Side-chain edits in a minibinder against a DUF2116 family protein

The target was the DUF2116 family Zn-ribbon domain-containing protein from Bacteroidota, with the sequence: MPSQTQPCKHCGRAVKGRTDKRFCNDGCRNQYHNLRNSCQNNYMRQVNHLLQKNRRILAALFIGASRNKTIVHQQLADQGYQFRYYTHETKTQDGPAKFCYEYGYLPLEGDVLLILHQPSVESTIFAG

The starting minibinder, which served as the first baseline, had the sequence: QKRSKEEEERLRREAFKNLIYHIRYVFKRGLKKYKEKGGGSIKELIAYLIRVTKKLIKIYLAQQ

Predicted structure:
């Protein structure tokens, strides 16, 4: 040895050699990184699942409402909408609108929301 | 586009009913908040109700 040992990041067995060595071999190093990448990918998929669920809720409300795209805030909440998750905000003349992909909503006074489709749609609605 | 005249009339009636529902909802919440403040300013309540009602009507008309 060098006289120092430290645990392998993957298997936990003692690793001999330089003080900066963190894996027994290339196999342990590759498996560690593969597992870490898989865990990170799982997390991203979970977040995107929530975003897609939000999108589906907004889309259903938009499609189901033909000539009046306003709803009560509680109605969106009751459907399980996750208000923390959105992809982006868009500024409108009436304030910021929050989107999950191509569907979003604009908060209005009185706990009423306007459901929107595509960022450019809000400009057309209020510009007319 | 492919909607019948009867379907268009139904959709217009639904949209108007929804507008009335939202106006009533805003009035109920506004009155509730006014009572919770111990009455507050009736002038401010009326101005608020008028402002929000006008906004809801403007959005409704823009969607027709």
């Amino acid at each position: 040895m060098p006289s120092q040992t430290q645990p392998c990041k993957h298997c936990g067995r003692a690793v001999k050699g330089r003080t900066d060595k963190r894996f027994c071999n290339d196999g342990c190093r590759n498996q560690y990184h593969n597992l870490r990448n898989s865990c990170q990918n799982n997390y991203m998929r979970q977040v995107n699942h929530l975003l897609q669920k939000n999108r589906r809720i907004l889309a259903a409300l938009f499609i189901g409402a033909s000539r009046n795209k306003t709803i009560v805030h509680q109605q969106l909440a009751d459907q399980g909408y996750q208000f923390r998750y959105y992809t982006h905000e868009t500024k409108t003349q009436d304030g910021p609108a929050k989107f999950c992909y191509e569907y979003g909503y604009l908060p209005l006074e009185g706990d009423v929301l306007l459901i929107l489709h595509q960022p450019s749609v809000e400009s057309t609605i209020f510009a007319g | 586009q492919k909607r019948s005249k009867e379907e268009e009339e139904r959709l217009r009636r639904e949209a108007f009913k929804n507008l009335i529902y939202h106006i009533r909802y805003v009035f109920k919440r506004g009155l509730k908040k006014y009572k919770e403040k111990g009455g507050g300013s009736i002038k401010e309540l009326i101005a608020y109700l008028i402002r929000v009602t006008k906004k809801l009507i403007k959005i409704y008309l823009a969607q027709q």

All structures and binding effects described here were computed, and none was measured.

The first round made the binder edits H22K/R29M/Q63G/Q64H. H22 had hydrogen-bonded to target T70, R29 had formed a salt bridge with target D111, and Q63 and Q64 had bonded to the target backbone at K69 and R67. The predicted effect on binding was strongly negative. The variant could not be placed reliably on the target, perhaps because several polar contacts were disturbed at once.

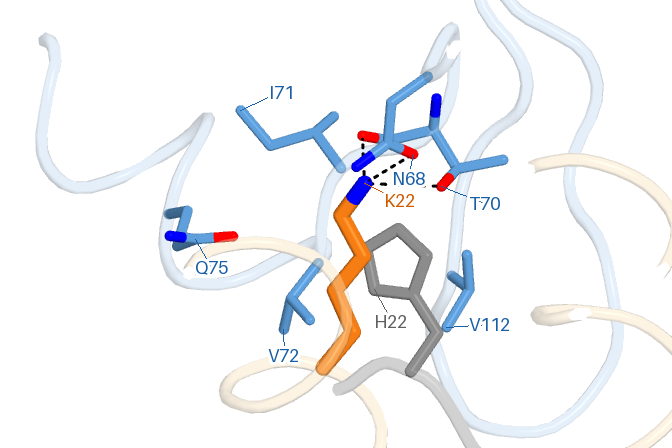
H22K is shown near target T70, V72 and V112, with the old side chain in gray, the new one in orange and target residues in blue. The close-ups each come from a single predicted structure, whose polar contacts are dashed; only those that persist from model to model count as bonds in the text.

Round two introduced E8W/R12D/Y21W/K55P. E8 and R12 had flanked target R67, Y21 had grazed target V72, and K55 had paired with target D94. The variant showed greatly reduced predicted binding, and no dependable complex emerged. Proline may have both removed a salt bridge and distorted the binder's second helix, although its effect was not isolated.

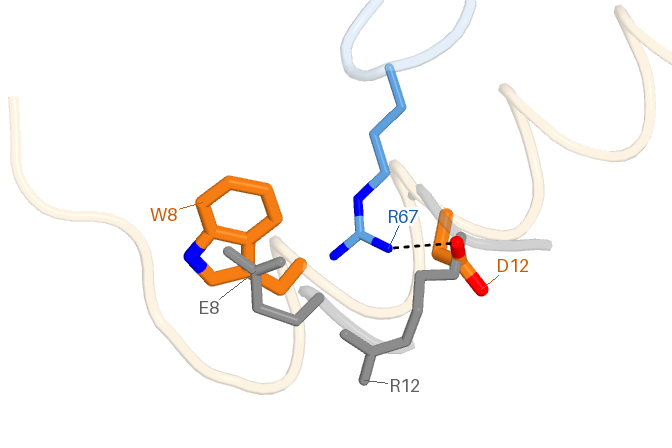
R12D and E8W are shown with target R67.

Round three tested R29L/Q63R, replacing the partner of target D111 and a glutamine that lay along target residues R67 to K69. The pair was predicted to be highly detrimental to binding. Its docking was uncertain, but leucine could not have kept the salt bridge, and the new arginine may have been repelled by the basic target loop.

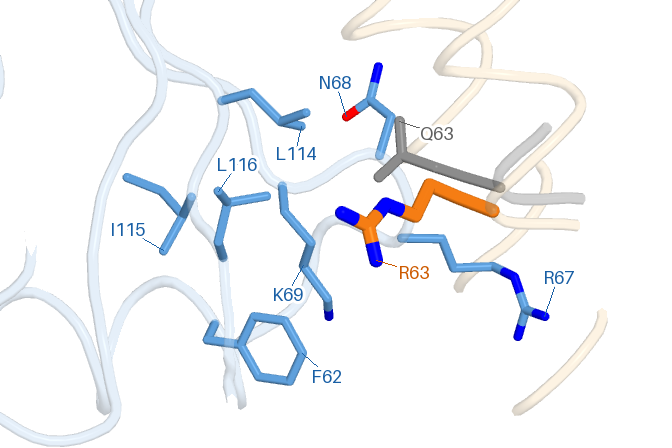
Q63R is shown with target R67, N68 and K69.

In round four, E8Y/A15Q altered two neighbors of target R67, one forming a salt bridge with it and the other resting against it. The computed effect on binding was strongly unfavorable. With no trustworthy model of the complex, the loss could not be assigned to either edit.

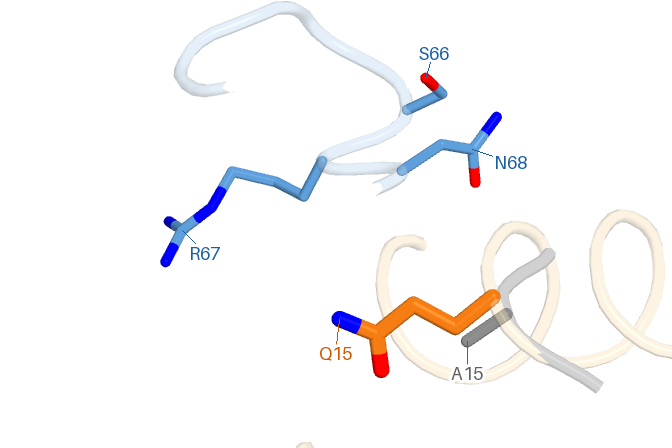
A15Q is shown beside target S66, R67 and N68.

Round five made N18F/R29L/Y48H/L56W. On the target, the old residues had respectively touched N68, paired with D111, bonded to the G110 backbone and brushed L108 and V112. The variant showed much weaker predicted binding and no well-defined placement. Crowding by the new aromatic rings and the loss of polar contacts were both plausible causes.

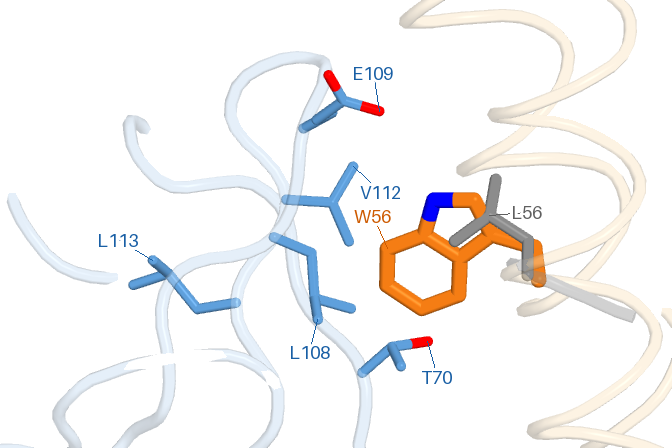
L56W is overlaid on the baseline pose near target T70, L108 and V112.

Round six applied L11I/A15Q/R29N/Y48F, still to the starting design. L11 had contacted target S66, A15 target R67 and N68, R29 target D111, and Y48 the backbone of target G110. The set was predicted to be beneficial for binding, and all four edits entered the baseline. Q15 now hydrogen-bonded to the backbone of target S66, I11 stayed against that serine, N29 bonded to target D111, and F48 lay over target E109 and G110. Elsewhere, binder N18 and Y21 gained hydrogen bonds to target T70 and Q75, while target R67 lost both its salt bridge with binder E8 and its like-charged neighbor, binder R12. The gain probably reflected this broader resettling, and no single edit could be credited. A15Q had also been in the unsuccessful pair of round four, a reminder that a group's outcome need not apply to each member.

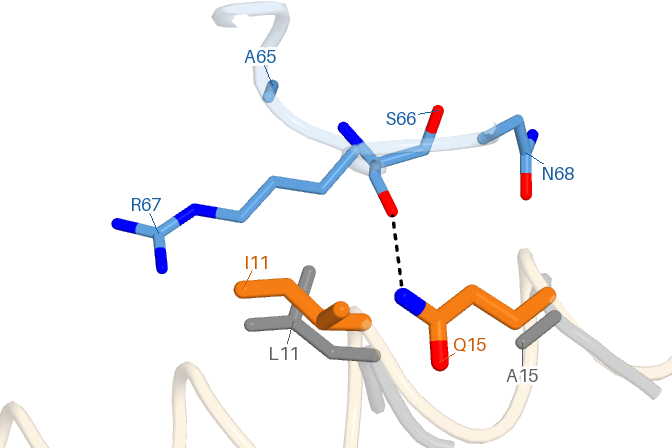
A15Q and L11I are shown along target residues A65 to N68.

Round seven tested R10F/N29L/F48Y/K55E. The old residues had respectively skimmed target A65, bonded to target D111, covered target E109 and G110, and paired with target D94. The predicted effect on binding was sharply negative, and the bound arrangement was unresolved. A likely contributor was the charge reversal at position 55, which would have set one carboxylate against another.

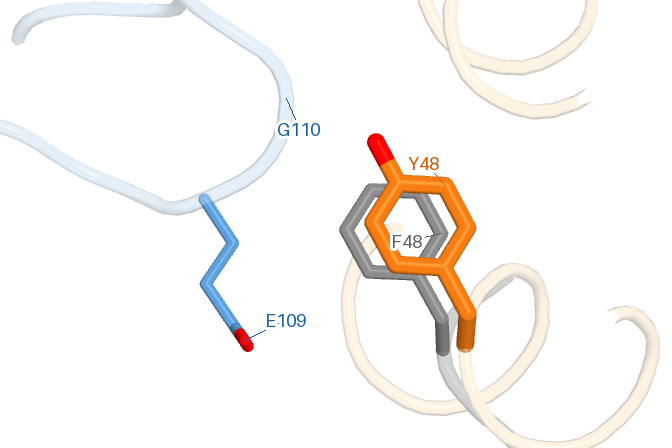
F48Y is overlaid on the baseline pose with target E109 and G110.

Round eight introduced R10L/E14S/N18L/K55Y. R10 and E14 had bordered target A65 and S66, N18 had engaged target N68 and T70, and K55 had paired with target D94. The variant showed far poorer computed binding, without a credible docked structure. Leucine could not have reproduced the hydrogen bond of N18, nor tyrosine the charge of K55, and either loss may have mattered.

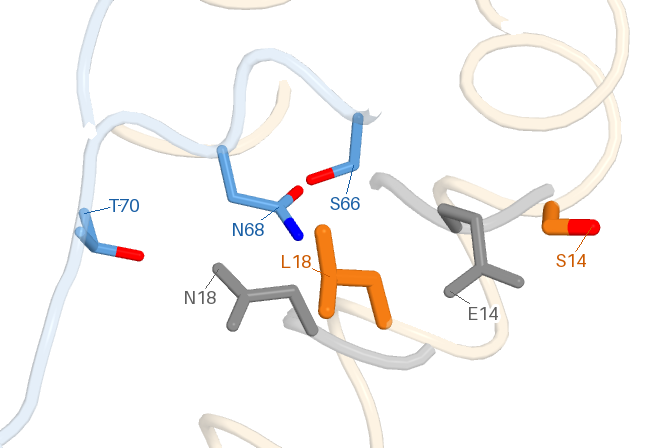
N18L and E14S are overlaid on the baseline pose with target S66, N68 and T70.

In round nine, I11L/Y25W/R51S/V52N changed the residues lying against target S66 and V72, along with two that met target E109, R51 through a salt bridge. The combination was predicted to be very damaging to binding. No reliable complex was obtained, though removing both charge pairing and nonpolar contact around target E109 offered a possible explanation.

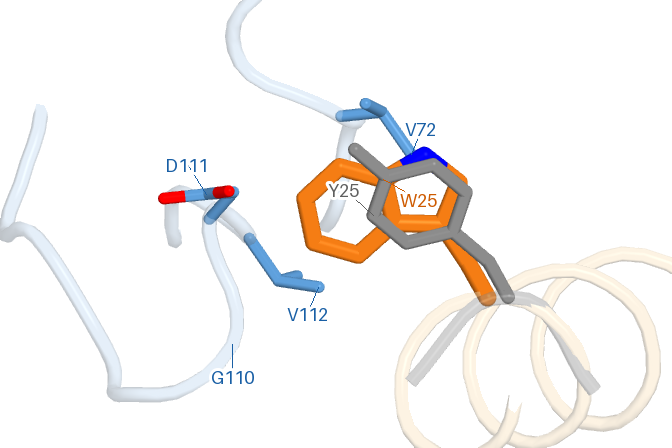
Y25W is overlaid on the baseline pose near target V72, D111 and V112.

Round ten made Y21F/H22V. Y21 had hydrogen-bonded to target Q75, while H22 had bonded to target T70 and also touched target I71 and V112. The modelled effect on binding was positive, and both edits were carried forward. F21 rested against target Q75, V22 sat against target V112, and binder Q15 gained a bond to the backbone of target R67. Nonpolar contact apparently served this patch better than the hydrogen bonds it replaced, perhaps because polar groups pay a price for shedding water at an interface.

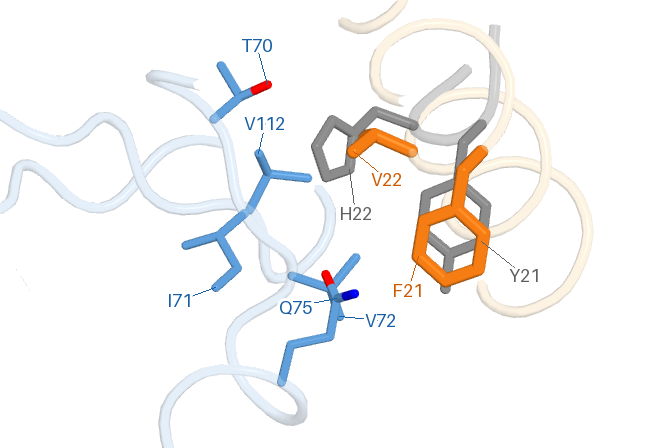
H22V and Y21F are shown with target T70, V72, Q75 and V112.

Round eleven tested I11L/V22K, at positions that now contacted target R67 and V112. The variant showed greatly reduced predicted binding. L11 shifted to target A65 and K22 hydrogen-bonded to target N68 and T70, but binder Q15 and N18 lost their bonds to the target backbone at R67 and T70. The lysine may have competed with N18 while bringing a charge to a partly nonpolar patch, although I11L could also have contributed.

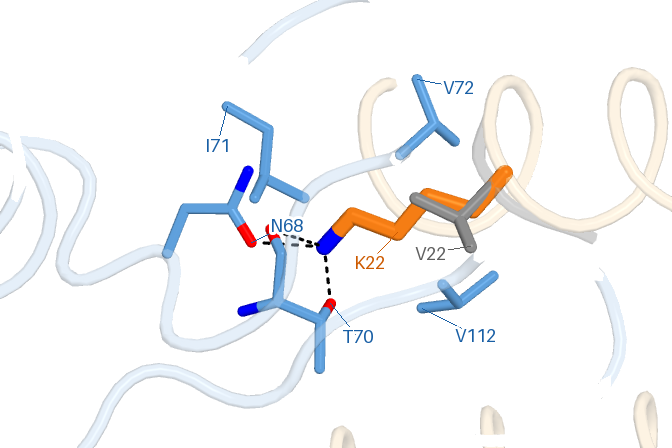
V22K is shown with target N68, T70 and V112.

Round twelve introduced R3K/Q15N/F21H/Q63E. R3 had sat near target R67, Q15 and Q63 had bonded to the backbone of the same loop, and F21 had contacted target Q75. The edits were predicted to be detrimental to binding. K3 made no lasting contact, and N15, H21 and E63 only brushed the target. Asparagine was probably too short to replace glutamine, and glutamate lacked the amide needed to donate a hydrogen bond.

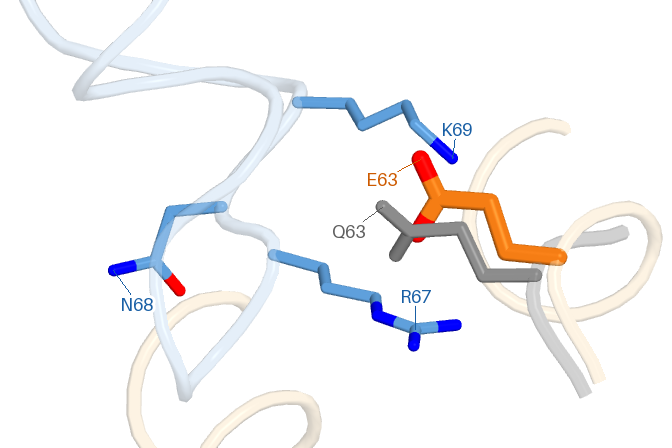
Q63E is shown beside target R67, N68 and K69.

In round thirteen, V22W/V52N replaced valines that had rested against target V112 and E109. The computed effect on binding was strongly negative, with no convincing placement of the binder. Tryptophan may have been too bulky for position 22, but V52N, shared with round nine, could equally have been responsible.

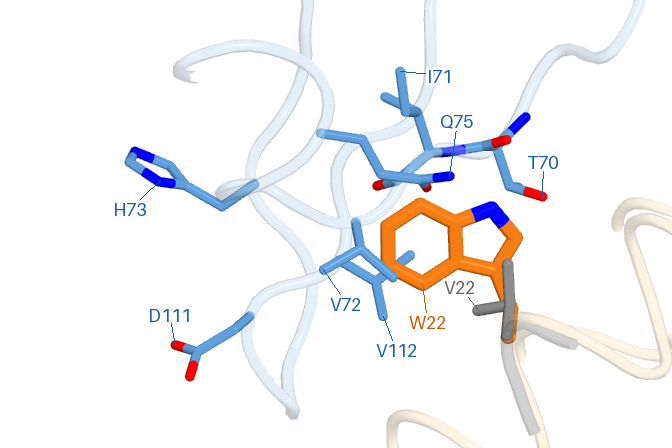
V22W is overlaid on the baseline pose among target T70, V72, Q75 and V112.

Round fourteen made R10K/Q15L/F48M/K55E. R10 and Q15 had bonded to the target backbone from A65 to R67, F48 had covered target E109 and G110, and K55 had paired with target D94. The variant showed much lower predicted binding and could not be docked with confidence. The repeated charge reversal and the loss of the Q15 amide were the most likely causes.

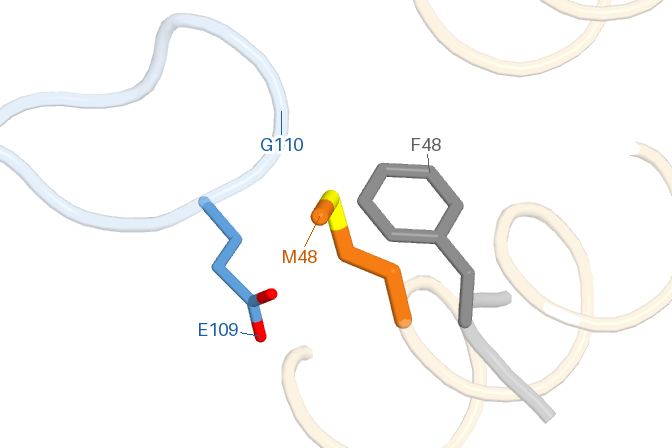
F48M is overlaid on the baseline pose with target E109 and G110.

Round fifteen tested R3F/R10Y/V26A/I59L. R3 had been near target R67, R10 had bonded to target A65, V26 had grazed target G110 and V112, and I59 had lain against target T70 and L114. The set was predicted to be harmful to binding. F3 met target R67, A26 met target G110, and L59 kept the isoleucine's partners. However, Y10 had no stable contact and binder F21 moved from target Q75 to V72, changes that may have outweighed the new contacts.

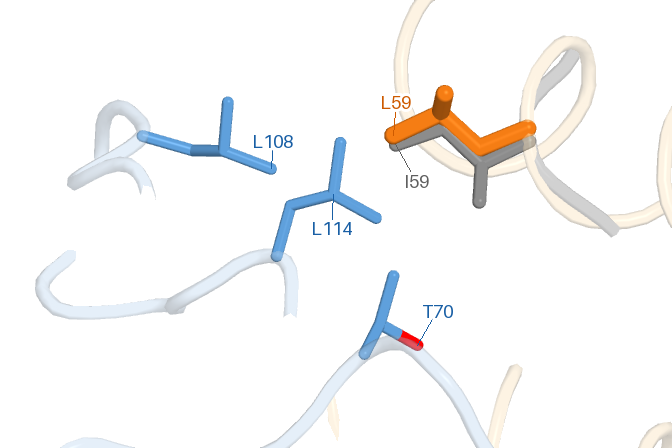
I59L is shown with target T70, L108 and L114.

Round sixteen applied I11K/F21M to residues that had leaned on target R67 and Q75. The predicted effect on binding was negative. K11 found no steady partner, M21 only skimmed target V72 and Q75, and binder Q15 lost its bond to target R67. Lysine was probably ill-suited to a site beside an arginine, and flexible methionine may have been a poor substitute for a flat ring.

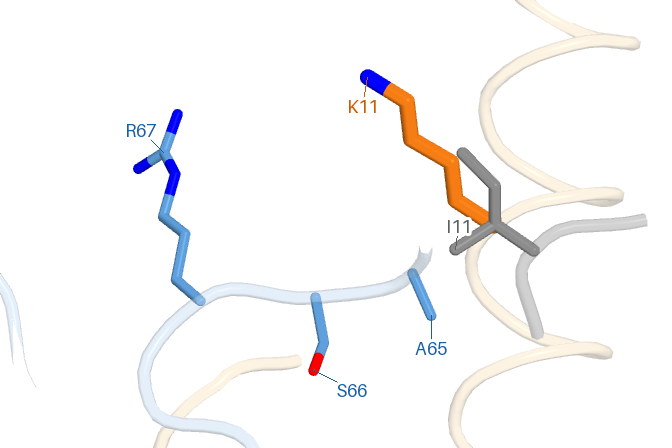
I11K is shown with target A65, S66 and R67.

Round seventeen introduced S41D/K55R, changing a binder loop residue with no persistent target contact and the partner of target D94. The variant showed essentially unchanged predicted binding, and the baseline was retained. D41 remained unengaged and R55 kept the salt bridge, suggesting that either positive side chain could serve there.

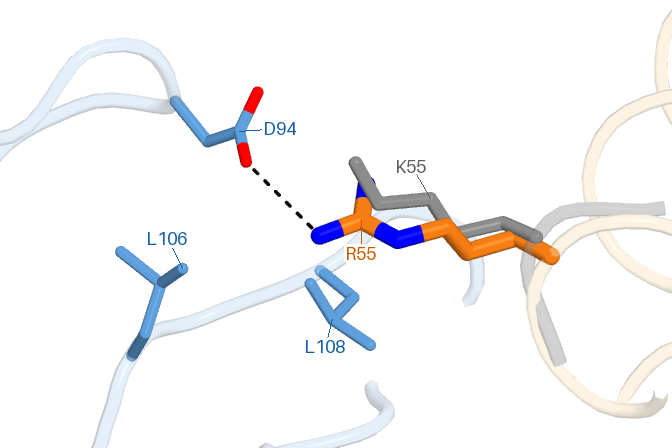
K55R is shown with target D94, L106 and L108.

In round eighteen, E8S/E14D shortened two glutamates that had made only glancing contact with target residues S66 to R67 and N68. The pair was predicted to be roughly neutral for binding and was not adopted. S8 had no regular partner and D14 touched target S66, consistent with both positions being peripheral in this baseline.

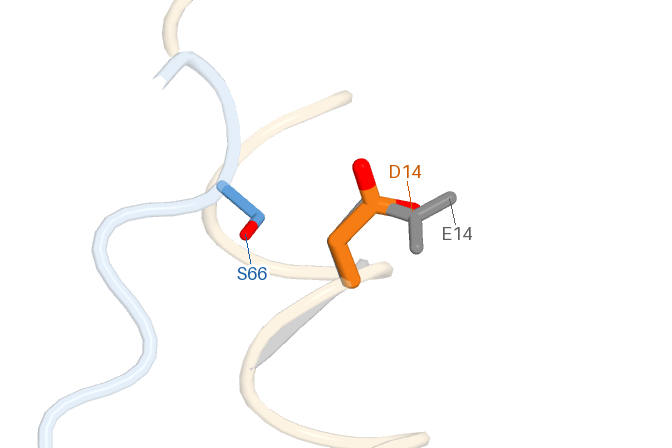
E14D is shown beside target S66.

Round nineteen made R3Q/E8L/N29Q/I59K. R3 and E8 had been near target R67, N29 had bonded to target D111, and I59 had contacted target T70 and L114. The modelled effect on binding was strongly negative. Q3 and Q29 held no stable contact, L8 scarcely reached target R67, and K59 paired with target D94, staying against target L114 but leaving T70. The added salt bridge, to an aspartate that already had a partner, apparently did not compensate for the lost hydrogen bond and nonpolar contact.

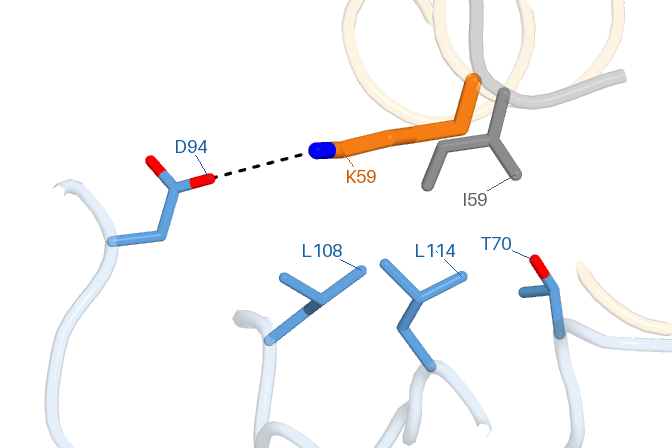
I59K is shown with target T70, D94, L108 and L114.

The best design overall was the baseline established in round ten. It carried L11I/A15Q/Y21F/H22V/R29N/Y48F, was predicted to bind far better than the starting design, and gave a confidently modelled interface. Its sequence was: QKRSKEEEERIRREQFKNLIFVIRYVFKNGLKKYKEKGGGSIKELIAFLIRVTKKLIKIYLAQQ

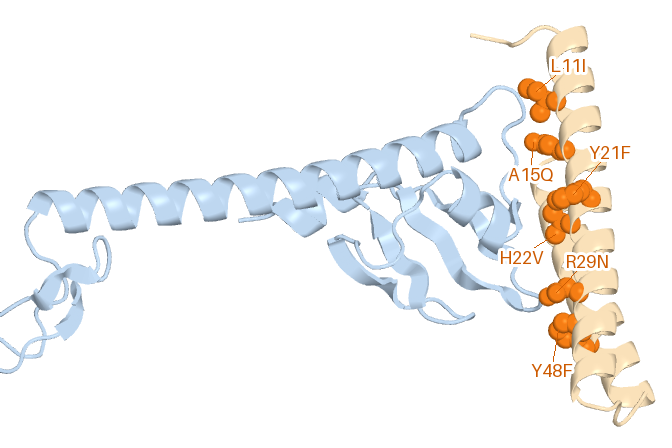
The final complex is shown with the target in pale blue, the binder in pale orange and the side chains that differ from the start as orange spheres.

Taken together, the predictions favored a binder matched to three regions of the target, although every preference was inferred from grouped edits. Along target residues A65 to T70, they favored hydrogen-bonding side chains able to reach the backbone, namely binder R10, Q15, N18 and Q63, supported by nonpolar I11. Over target T70, V72, Q75, V112 and L114, they favored aromatic rings at binder positions 21 and 25, a compact valine at 22, and aliphatic side chains at 56 and 59. Around the acidic target residues, they favored lysine or arginine at binder position 55 for D94, binder R51 for E109 with nonpolar F48 and V52 alongside, and binder N29 for D111, which the unedited binder K33 also engaged.

The predictions disfavored variants that put an acid or proline at binder position 55, lysine at 11, 22 or 59, tryptophan at 22, asparagine at 52 or a hydrophobic residue at 29, as well as those that replaced the amides at 15, 18 and 63. Additional hydrogen bonds or salt bridges brought no predicted benefit in the variants where lysine had displaced a nonpolar contact.